Nanobody against the biotin carboxyl carrier protein of acetyl-CoA carboxylase: what each change does at the interface

The target is the biotin carboxyl carrier protein of acetyl-CoA carboxylase from the TACK group of archaea, or possibly one domain of it. It is the part of the enzyme that holds biotin on a lysine. The binder is a nanobody, numbered straight along its chain rather than by an antibody scheme.

Target sequence: MRRTMTPKRHGEGAVTAPMTGKILSVMVKKGDQVKVGQILCVLEAMKMENEIMAPKTGTVQEVYVSEDSSVSEGEALFVVS
Starting nanobody: QVQLVETGGGLVQAGGSLRLSCAASGNTSNVFRLGWYRQAPGKQRELVAAIYSKGRTFYADSVQGRFTISRDNAKNAVYLQMNSLTPEDTAVYFCNARAINLADPSNPLDYWGQGTQVTVSS

Predicted structure:
């Protein structure tokens, strides 16, 4: 018996919040070219700054957050493809 | 390419106040965060406060409520108002600018001033 796993997806190229917090700054807009490791936004969680980085080189297709957005762990923040 | 010059440090009695200033010059167009770090003798440099380009602020827990970071975009200046100072605040305070590195965006740039000594006597 063969099992097929369907990957859990937020859409191809989704960049998600690693933890619940508040967005302090957003450095990119839709249409920007970004490189892997480039900072997309800064998230405050647990009284720490967390720099959220592009997981790959590509174009910012969507920006779902703005400064002062509250986000939950796993929530999509950007799409990069 | 960003130069930072701190002023305002000095000796102050416990319970007193100081205001630090930092003037930024050079190519500041990609700076997304300005901030203050401090380093006490025998300790690692620690972030004290930061201000982002659209005005959001961040404070270390040890200074929350006593210190206020602000900036003047027209002058490219950042300030740290330090109230209710204690001897534990004694340190060299460094101005910092963090910028997007367009040539290598995976490696953001940090610029530092020379530091200004703050000494809080009991």
């Amino acid at each position: 018996m063969r099992r097929t796993m369907t990957p859990k997806r937020h859409g191809e190229g989704a960049v998600t919040a690693p933890m619940t917090g508040k967005i302090l700054s957003v450095m990119v807009k839709k249409g920007d070219q970004v490189k892997v490791g480039q900072i997309l936004c800064v998230l405050e969680a647990m009284k720490m700054e967390n720099e959220i980085m592009a997981p790959k080189t590509g174009t910012v297709q969507e920006v779902y957050v703005s400064e002062d957005s509250s986000v939950s762990e796993g929530e999509a923040l950007f799409v990069v493809s | 390419q960003v130069q930072l010059v701190e002023t305002g440090g000095g000796l102050v009695q416990a319970g007193g106040s100081l205001r630090l200033s930092c003037a930024a010059s050079g190519n500041t167009s990609n700076v997304f965060r300005l901030g203050w770090y401090r380093q006490a003798p025998g300790k690692q440099r620690e972030l004290v406060a930061a201000i982002y380009s659209k005005g959001r602020t961040f404070y270390a827990d040890s200074v929350q409520g006593r210190f206020t970071i602000s900036r003047d975009n027209a002058k490219n200046a950042v300030y740290l108002q330090m109230n209710s100072l204690t001897p534990e605040d004694t340190a060299v305070y460094f101005c910092n600018a963090r910028a997007i590195n367009l040539a290598d965006p995976s490696n953001p740039l940090d610029y530092w001033g020379q530091g200004t000594q703050v000494t809080v006597s009991s």

The site combines strand residues (K22, L24, S25, V42, E44, E49, E51, M53, D68) with loop residues (M27, G37, Q38, I39, K47, E67). So it offers greasy patches around L24, M27, I39 and V42, set among many acids and a few lysines. In the starting model, the nanobody's F32 and R33 in CDR1, Y52 to F58 in CDR2, and R98 to P108 in CDR3 all take part. Everything here, structures and changes in binding alike, is computed; nothing has been measured. Each mutant is built from the running best and compared with it.

1. The first mutant makes one change in CDR3, P105->W. It ranks lower than the starting design, which stays the running best. P105 rests against the target's K35 and Q38. The model gives no trustworthy position for W105, so its contacts can't be read. A likely reason is size: tryptophan is far bulkier than the proline it replaces.

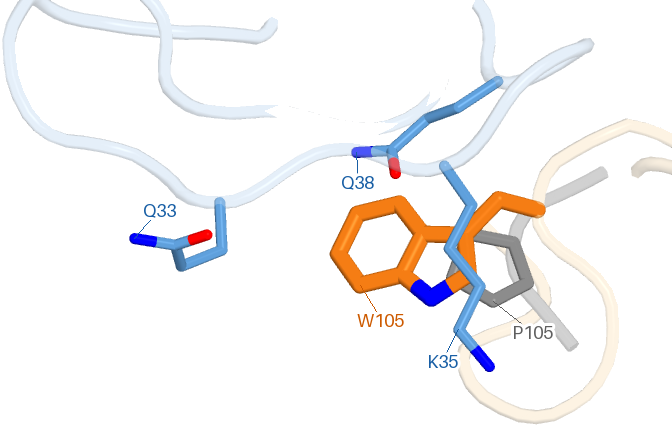
Close-up of P105->W laid onto the earlier design's pose, with the old side chain gray, the new one orange, and the target's Q33, K35 and Q38 blue. In every panel, a dashed line is a polar contact in that particular model; some don't hold up in repeat predictions, and the text doesn't count them.

2. The next mutant combines F32->I in CDR1, K54->N in CDR2, and A103->W and P105->E in CDR3. Predicted binding is weaker, and the starting design is kept. Before the changes, F32 covers the target's M27, K54 lies along E67, P105 touches K35 and Q38, and A103 only grazes K35. None of the replacements is placed reliably. Losing the positive charge of K54 opposite E67 may hurt, but four changes together can't be separated.

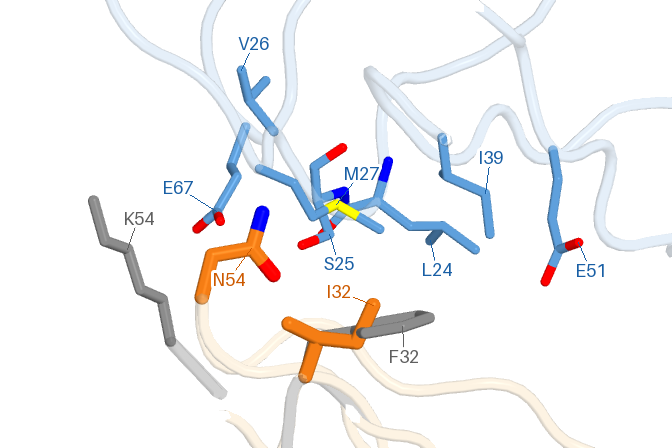
Close-up of F32->I and K54->N laid onto the earlier design's pose, with the target's L24, S25, V26, M27, I39, E51 and E67.

3. Here the changes are F32->L and R33->L in CDR1, R56->N in CDR2, and S106->P in CDR3. This mutant is predicted to bind worse, so nothing is carried forward. R33 and R56 form salt bridges with the target's E49 and D68, R56 also lies against L24, and the side chain of S106 hydrogen-bonds to the backbone of V36. The new side chains have no dependable pose. Removing two positive charges from an acidic site is a plausible cost, though the blame can't be divided.

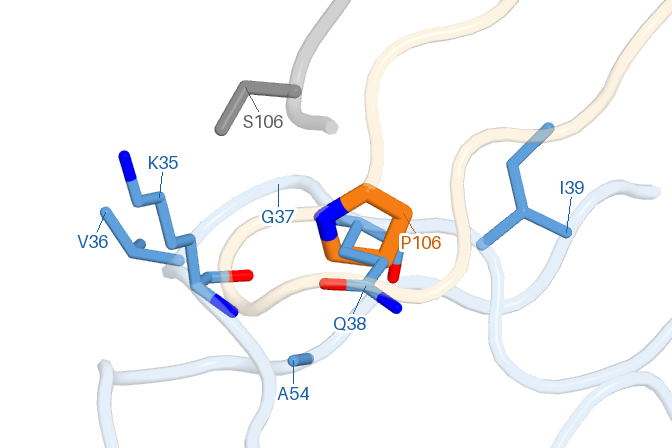
Close-up of S106->P laid onto the earlier design's pose, with the target's K35, V36, G37, Q38, I39 and A54.

4. This mutant carries a single CDR3 change, I100->M. Predicted affinity falls, and the running best is still the starting design. I100 makes only slight contact with the target's M27, and M100 can't be placed with confidence. Both side chains are greasy, so the contacts don't explain the drop.

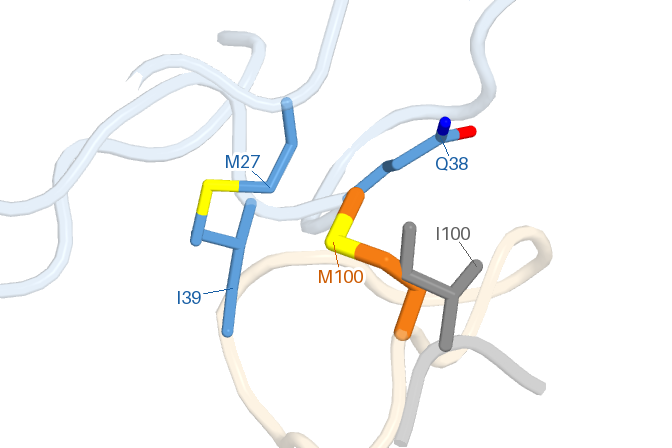
Close-up of I100->M laid onto the earlier design's pose, with the target's M27, Q38 and I39.

5. Next comes Y52->W in CDR2. It ranks lower and is dropped. Y52 sits against the target's L24, S25 and V42 and also hydrogen-bonds to E49. The model is unsure where W52 goes. Tryptophan keeps the aromatic surface but lacks tyrosine's hydroxyl, which probably matters beside E49.

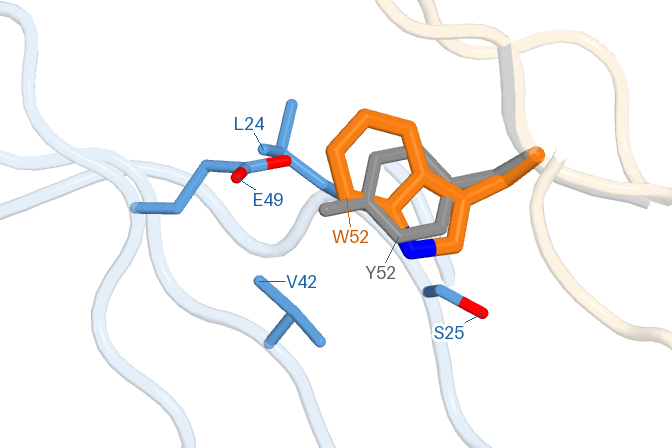
Close-up of Y52->W laid onto the earlier design's pose, with the target's L24, S25, V42 and E49.

6. The change is R56->A, also in CDR2. Predicted affinity rises by a large margin, and this mutant becomes the running best. That is surprising on paper, because R56 gives up its salt bridge with the target's D68, while A56 keeps only the contact with L24. Elsewhere, R33 now lies against the target's R2, an awkward pairing of like charges, and Y37 hydrogen-bonds to R2. These contacts don't account for so large a gain; they suggest only that the salt bridge is dispensable.

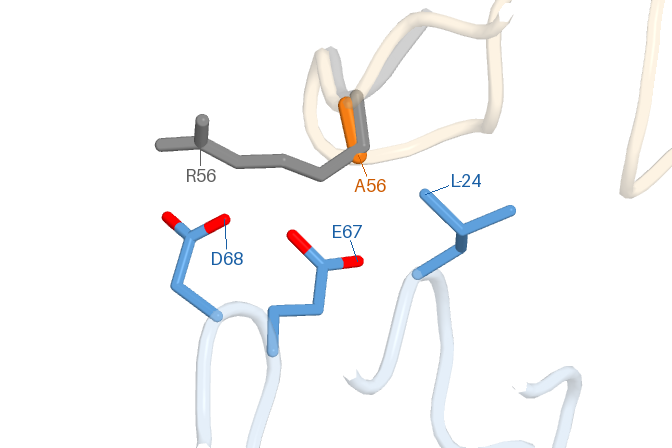
Close-up of R56->A, with the target's L24, E67 and D68.

7. This mutant swaps one positive side chain for another in CDR3, R98->K. It is predicted to bind far worse, and A56 alone is carried on. R98 bridges to the target's E51 despite lying close to R2, whereas K98 makes no lasting contact. The R33 and Y37 contacts with R2 vanish too, while A56 gains a backbone hydrogen bond to E67. Since the charge is unchanged, the shape and reach of arginine seem to matter in this pose.

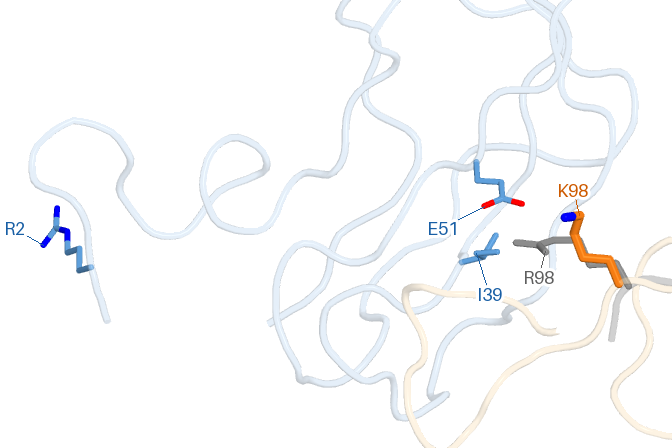
Close-up of R98->K, with the target's R2, I39 and E51.

8. Now F32->V, in CDR1. Predicted binding is much weaker, and the change is rejected. V32 still touches the target's M27, as F32 does, but with a smaller, non-aromatic side chain. Further away, Y37 loses its hydrogen bond to R2, D110 its salt bridge with R2, and P105 its contact with K35. The smaller greasy surface is the likeliest local cause.

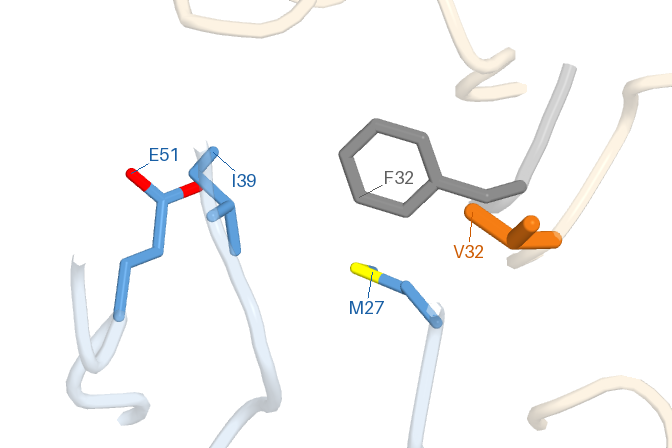
Close-up of F32->V, with the target's M27, I39 and E51.

9. The change is Y52->F, which removes only a hydroxyl. The mutant ranks far lower, and Y52 stays. Y52 lies on the target's L24, S25 and V42 and hydrogen-bonds to E49; F52 has no reliable pose. Phenylalanine can't make that side-chain hydrogen bond, so an unpaired E49 is a reasonable explanation.

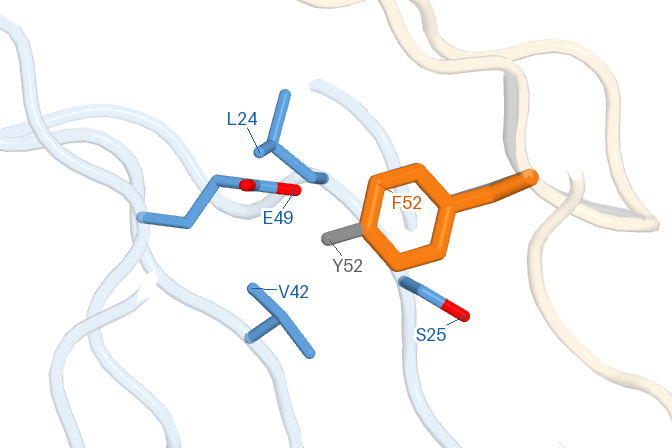
Close-up of Y52->F laid onto the earlier design's pose, with the target's L24, S25, V42 and E49.

10. K54->R, in CDR2, keeps the positive charge. Predicted binding is about the same, so the running best doesn't change. K54 lies along the target's E67; R54 does likewise and adds a salt bridge. The extra contact brings no predicted benefit, perhaps because lysine's charge already suits this acid.

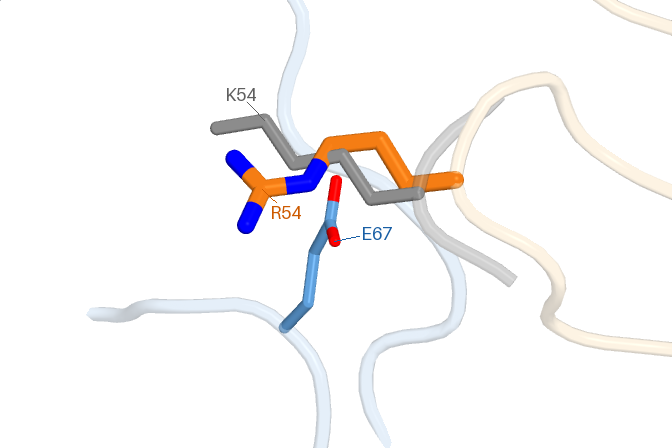
Close-up of K54->R, with the target's E67.

11. This mutant changes N107->R in CDR3. It ranks higher and becomes the running best, now carrying A56 and R107. Neither N107 nor R107 makes a lasting contact with the target, so the contacts don't explain the gain. A longer-range pull between the added positive charge and the site's acids is possible, but the model doesn't show it.

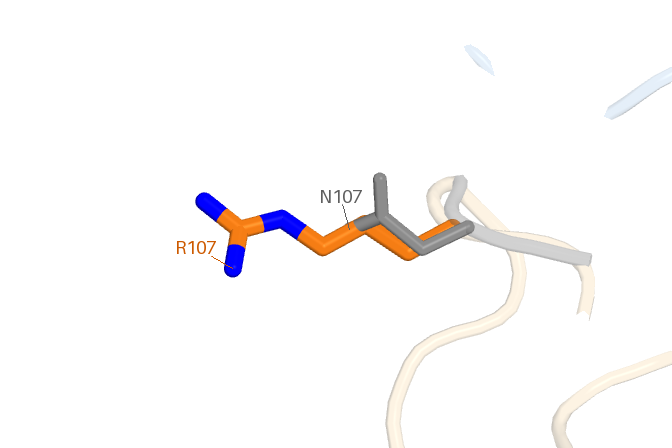
Close-up of N107->R, where no target residue is close enough to be drawn.

12. Four changes come together: Y52->Q and A56->T in CDR2, P105->F and S106->I in CDR3. Predicted affinity falls sharply, and none is kept. Y52 holds the target's L24, S25, V42 and E49, A56 touches L24, P105 meets K35 and Q38, and S106 lies on G37. No replacement has a believable position. Q52 lacks tyrosine's aromatic ring, a probable loss, but the others may share the blame.

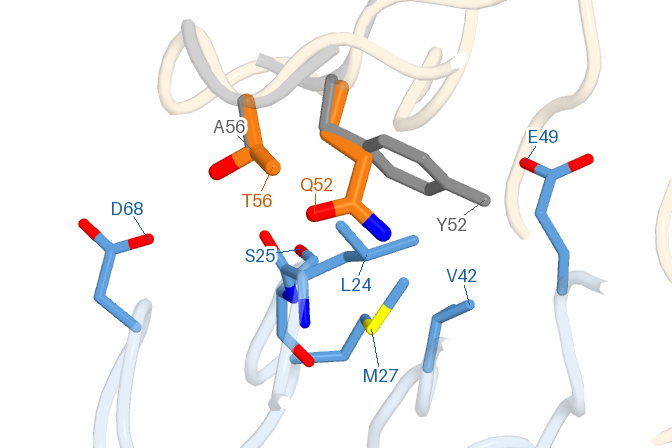
Close-up of Y52->Q and A56->T laid onto the earlier design's pose, with the target's L24, S25, M27, V42, E49 and D68.

13. This mutant has A56->S and F58->I in CDR2, plus A103->G and D104->N in CDR3. It is predicted to bind far worse, and the running best stands. F58 covers the target's E44, K47, M48 and E49, and A56 touches L24, while A103 and D104 have no steady partner. The new side chains are not placed with any certainty. Isoleucine offers less surface than phenylalanine, but this set alone can't show which change does the damage.

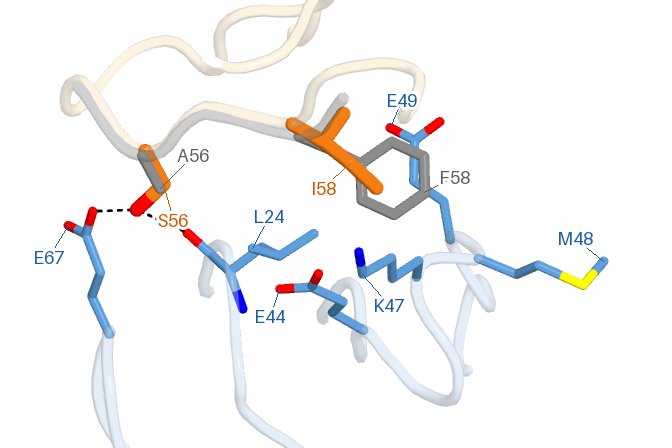
Close-up of F58->I and A56->S, with the target's L24, E44, K47, M48, E49 and E67.

14. The set here is Y52->F and F58->Y in CDR2, with S106->I and P108->V in CDR3. The mutant ranks far lower and is set aside. Y52 and F58 keep the contacts just described, S106 lies on the target's G37, and P108 on I39; all four replacements lack a dependable pose. Y52->F again removes the hydroxyl facing E49 and was very costly by itself, so it may weigh heavily here, though the other three remain untested alone.

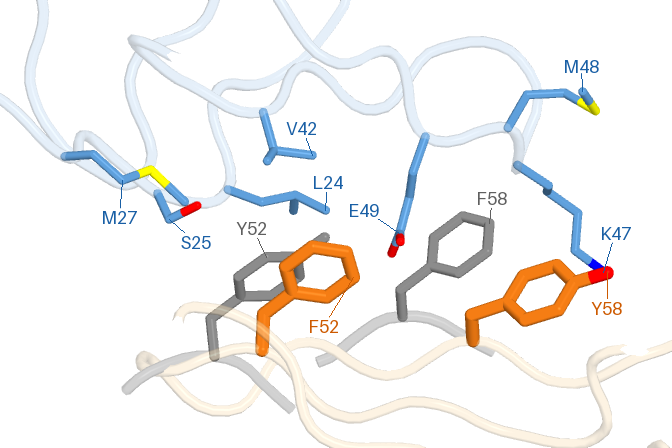
Close-up of Y52->F and F58->Y, with the target's L24, S25, M27, V42, K47, M48 and E49.

15. D104->N, in CDR3, is tried by itself. Predicted binding is much weaker, and D104 stays. Neither residue has a steady contact with the target, so the interface doesn't explain the drop. The change does remove a negative charge, which may matter indirectly.

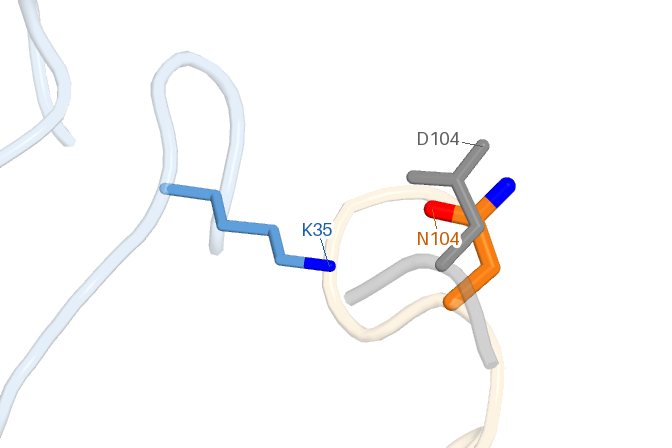
Close-up of D104->N, with the target's K35.

16. F58->I, in CDR2, is also tried alone. Predicted affinity drops a long way, and F58 is retained. F58 spreads over the target's E44, K47, M48 and E49, and I58 can't be placed reliably. The loss of a broad aromatic surface fits the result in this background.

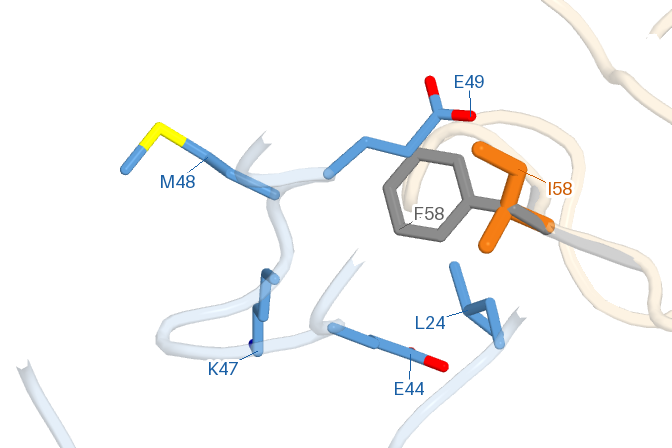
Close-up of F58->I laid onto the earlier design's pose, with the target's L24, E44, K47, M48 and E49.

17. This mutant joins R33->F in CDR1, Y52->I and F58->Y in CDR2, and S106->A in CDR3. It is predicted to bind far worse, and nothing carries over. R33 had a salt bridge and Y52 a hydrogen bond, both with the target's E49, and neither F33 nor I52 can replace them with its side chain. That may explain much of the fall, although no new pose is trustworthy and the four effects are mixed.

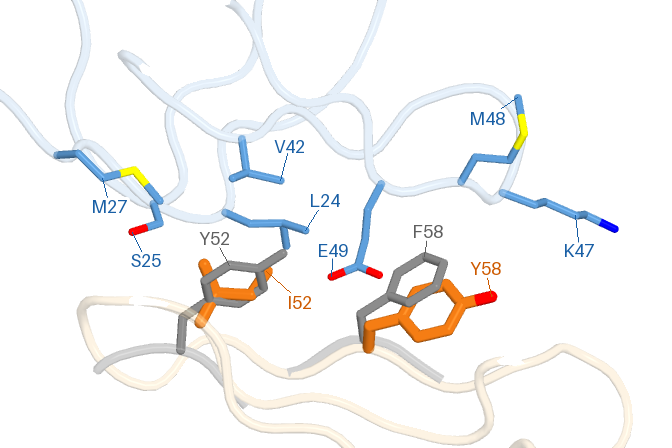
Close-up of Y52->I and F58->Y laid onto the earlier design's pose, with the target's L24, S25, M27, V42, K47, M48 and E49.

18. Four changes again: S53->K, A56->S and F58->I in CDR2, and P108->F in CDR3. This mutant ranks higher and becomes the running best. The whole pose shifts. S56 hydrogen-bonds to the target's K22 and D68, I58 now meets L24, E44 and E49, and K53 just reaches E67. F108 covers M27, I39, V42 and E51, where P108 touched only I39. K54 and P105 gain backbone hydrogen bonds with E67 and I39, while R98 loses its salt bridge with E51. The larger greasy surface of F108 may help offset F58->I, which was harmful alone, but no single change can take the credit.

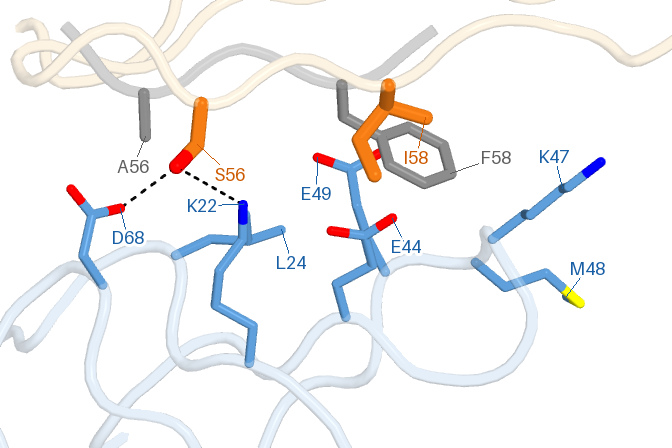
Close-up of F58->I and A56->S, with the target's K22, L24, E44, K47, M48, E49 and D68.

19. The change is S56->T in CDR2. Predicted binding is weaker, and S56 is kept. S56 hydrogen-bonds to the target's K22 and D68; T56 instead lies against K22 and E67 and hydrogen-bonds to E67. Meanwhile Y52 loses its packing against E49, and I58 its contact with E44. Threonine keeps the hydroxyl but adds bulk, which may disturb this tight spot.

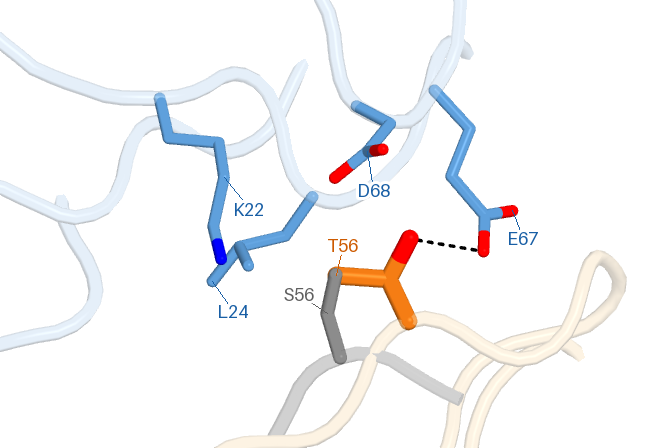
Close-up of S56->T, with the target's K22, L24, E67 and D68.

The overall best is mutant 18, which ranks far higher than the start. It carries S53->K, R56->S, F58->I, N107->R and P108->F.

Final nanobody: QVQLVETGGGLVQAGGSLRLSCAASGNTSNVFRLGWYRQAPGKQRELVAAIYKKGSTIYADSVQGRFTISRDNAKNAVYLQMNSLTPEDTAVYFCNARAINLADPSRFLDYWGQGTQVTVSS

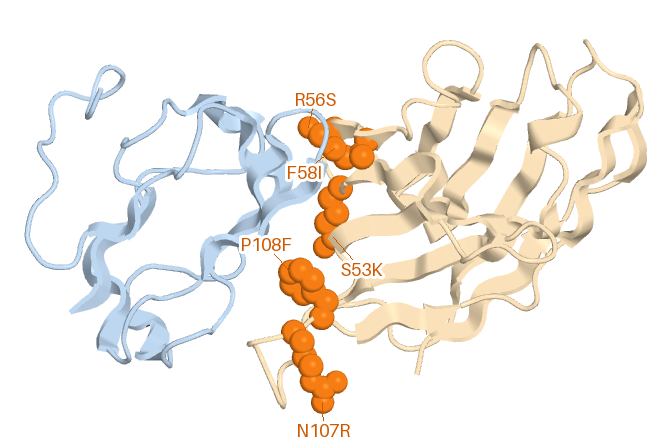
The whole final complex, with the target pale blue, the binder pale orange, and the side chains that differ from the start shown as orange spheres.

What does this target want from a binder? The predictions favor a tyrosine at position 52, where an aromatic ring meets L24 and S25 and a hydroxyl serves E49; W and F both fail there alone. They favor a phenylalanine at 32 over M27, since V is far worse and I and L appear only in losing sets. A positive side chain at 33 suits E49, and one at 54 suits E67, where K and R do equally well; the evidence against uncharged replacements at both positions comes only from mixed sets.

Position 56 favors something small: A far outranks R, and S outranks T in the final pose. Position 58 needs a greasy side chain, but which one depends on its neighbors, because I fails alone yet sits in the best design. In CDR3, a broad greasy residue at 108 looks promising over M27, I39 and V42, though it was tested only in company. P105 is best left alone, as W ranks lower, and so is D104, for reasons the contacts don't show. R107 helps, also without a visible contact. R98 is less settled: K was far worse in an earlier pose, yet the final model has no salt bridge there.

The things to avoid are stripping the hydroxyl from Y52, shrinking F32, and adding bulk at 56 or 105. Nor should a new salt bridge be assumed to pay: the one lost at 56 was not missed, and the one gained at 54 made no difference.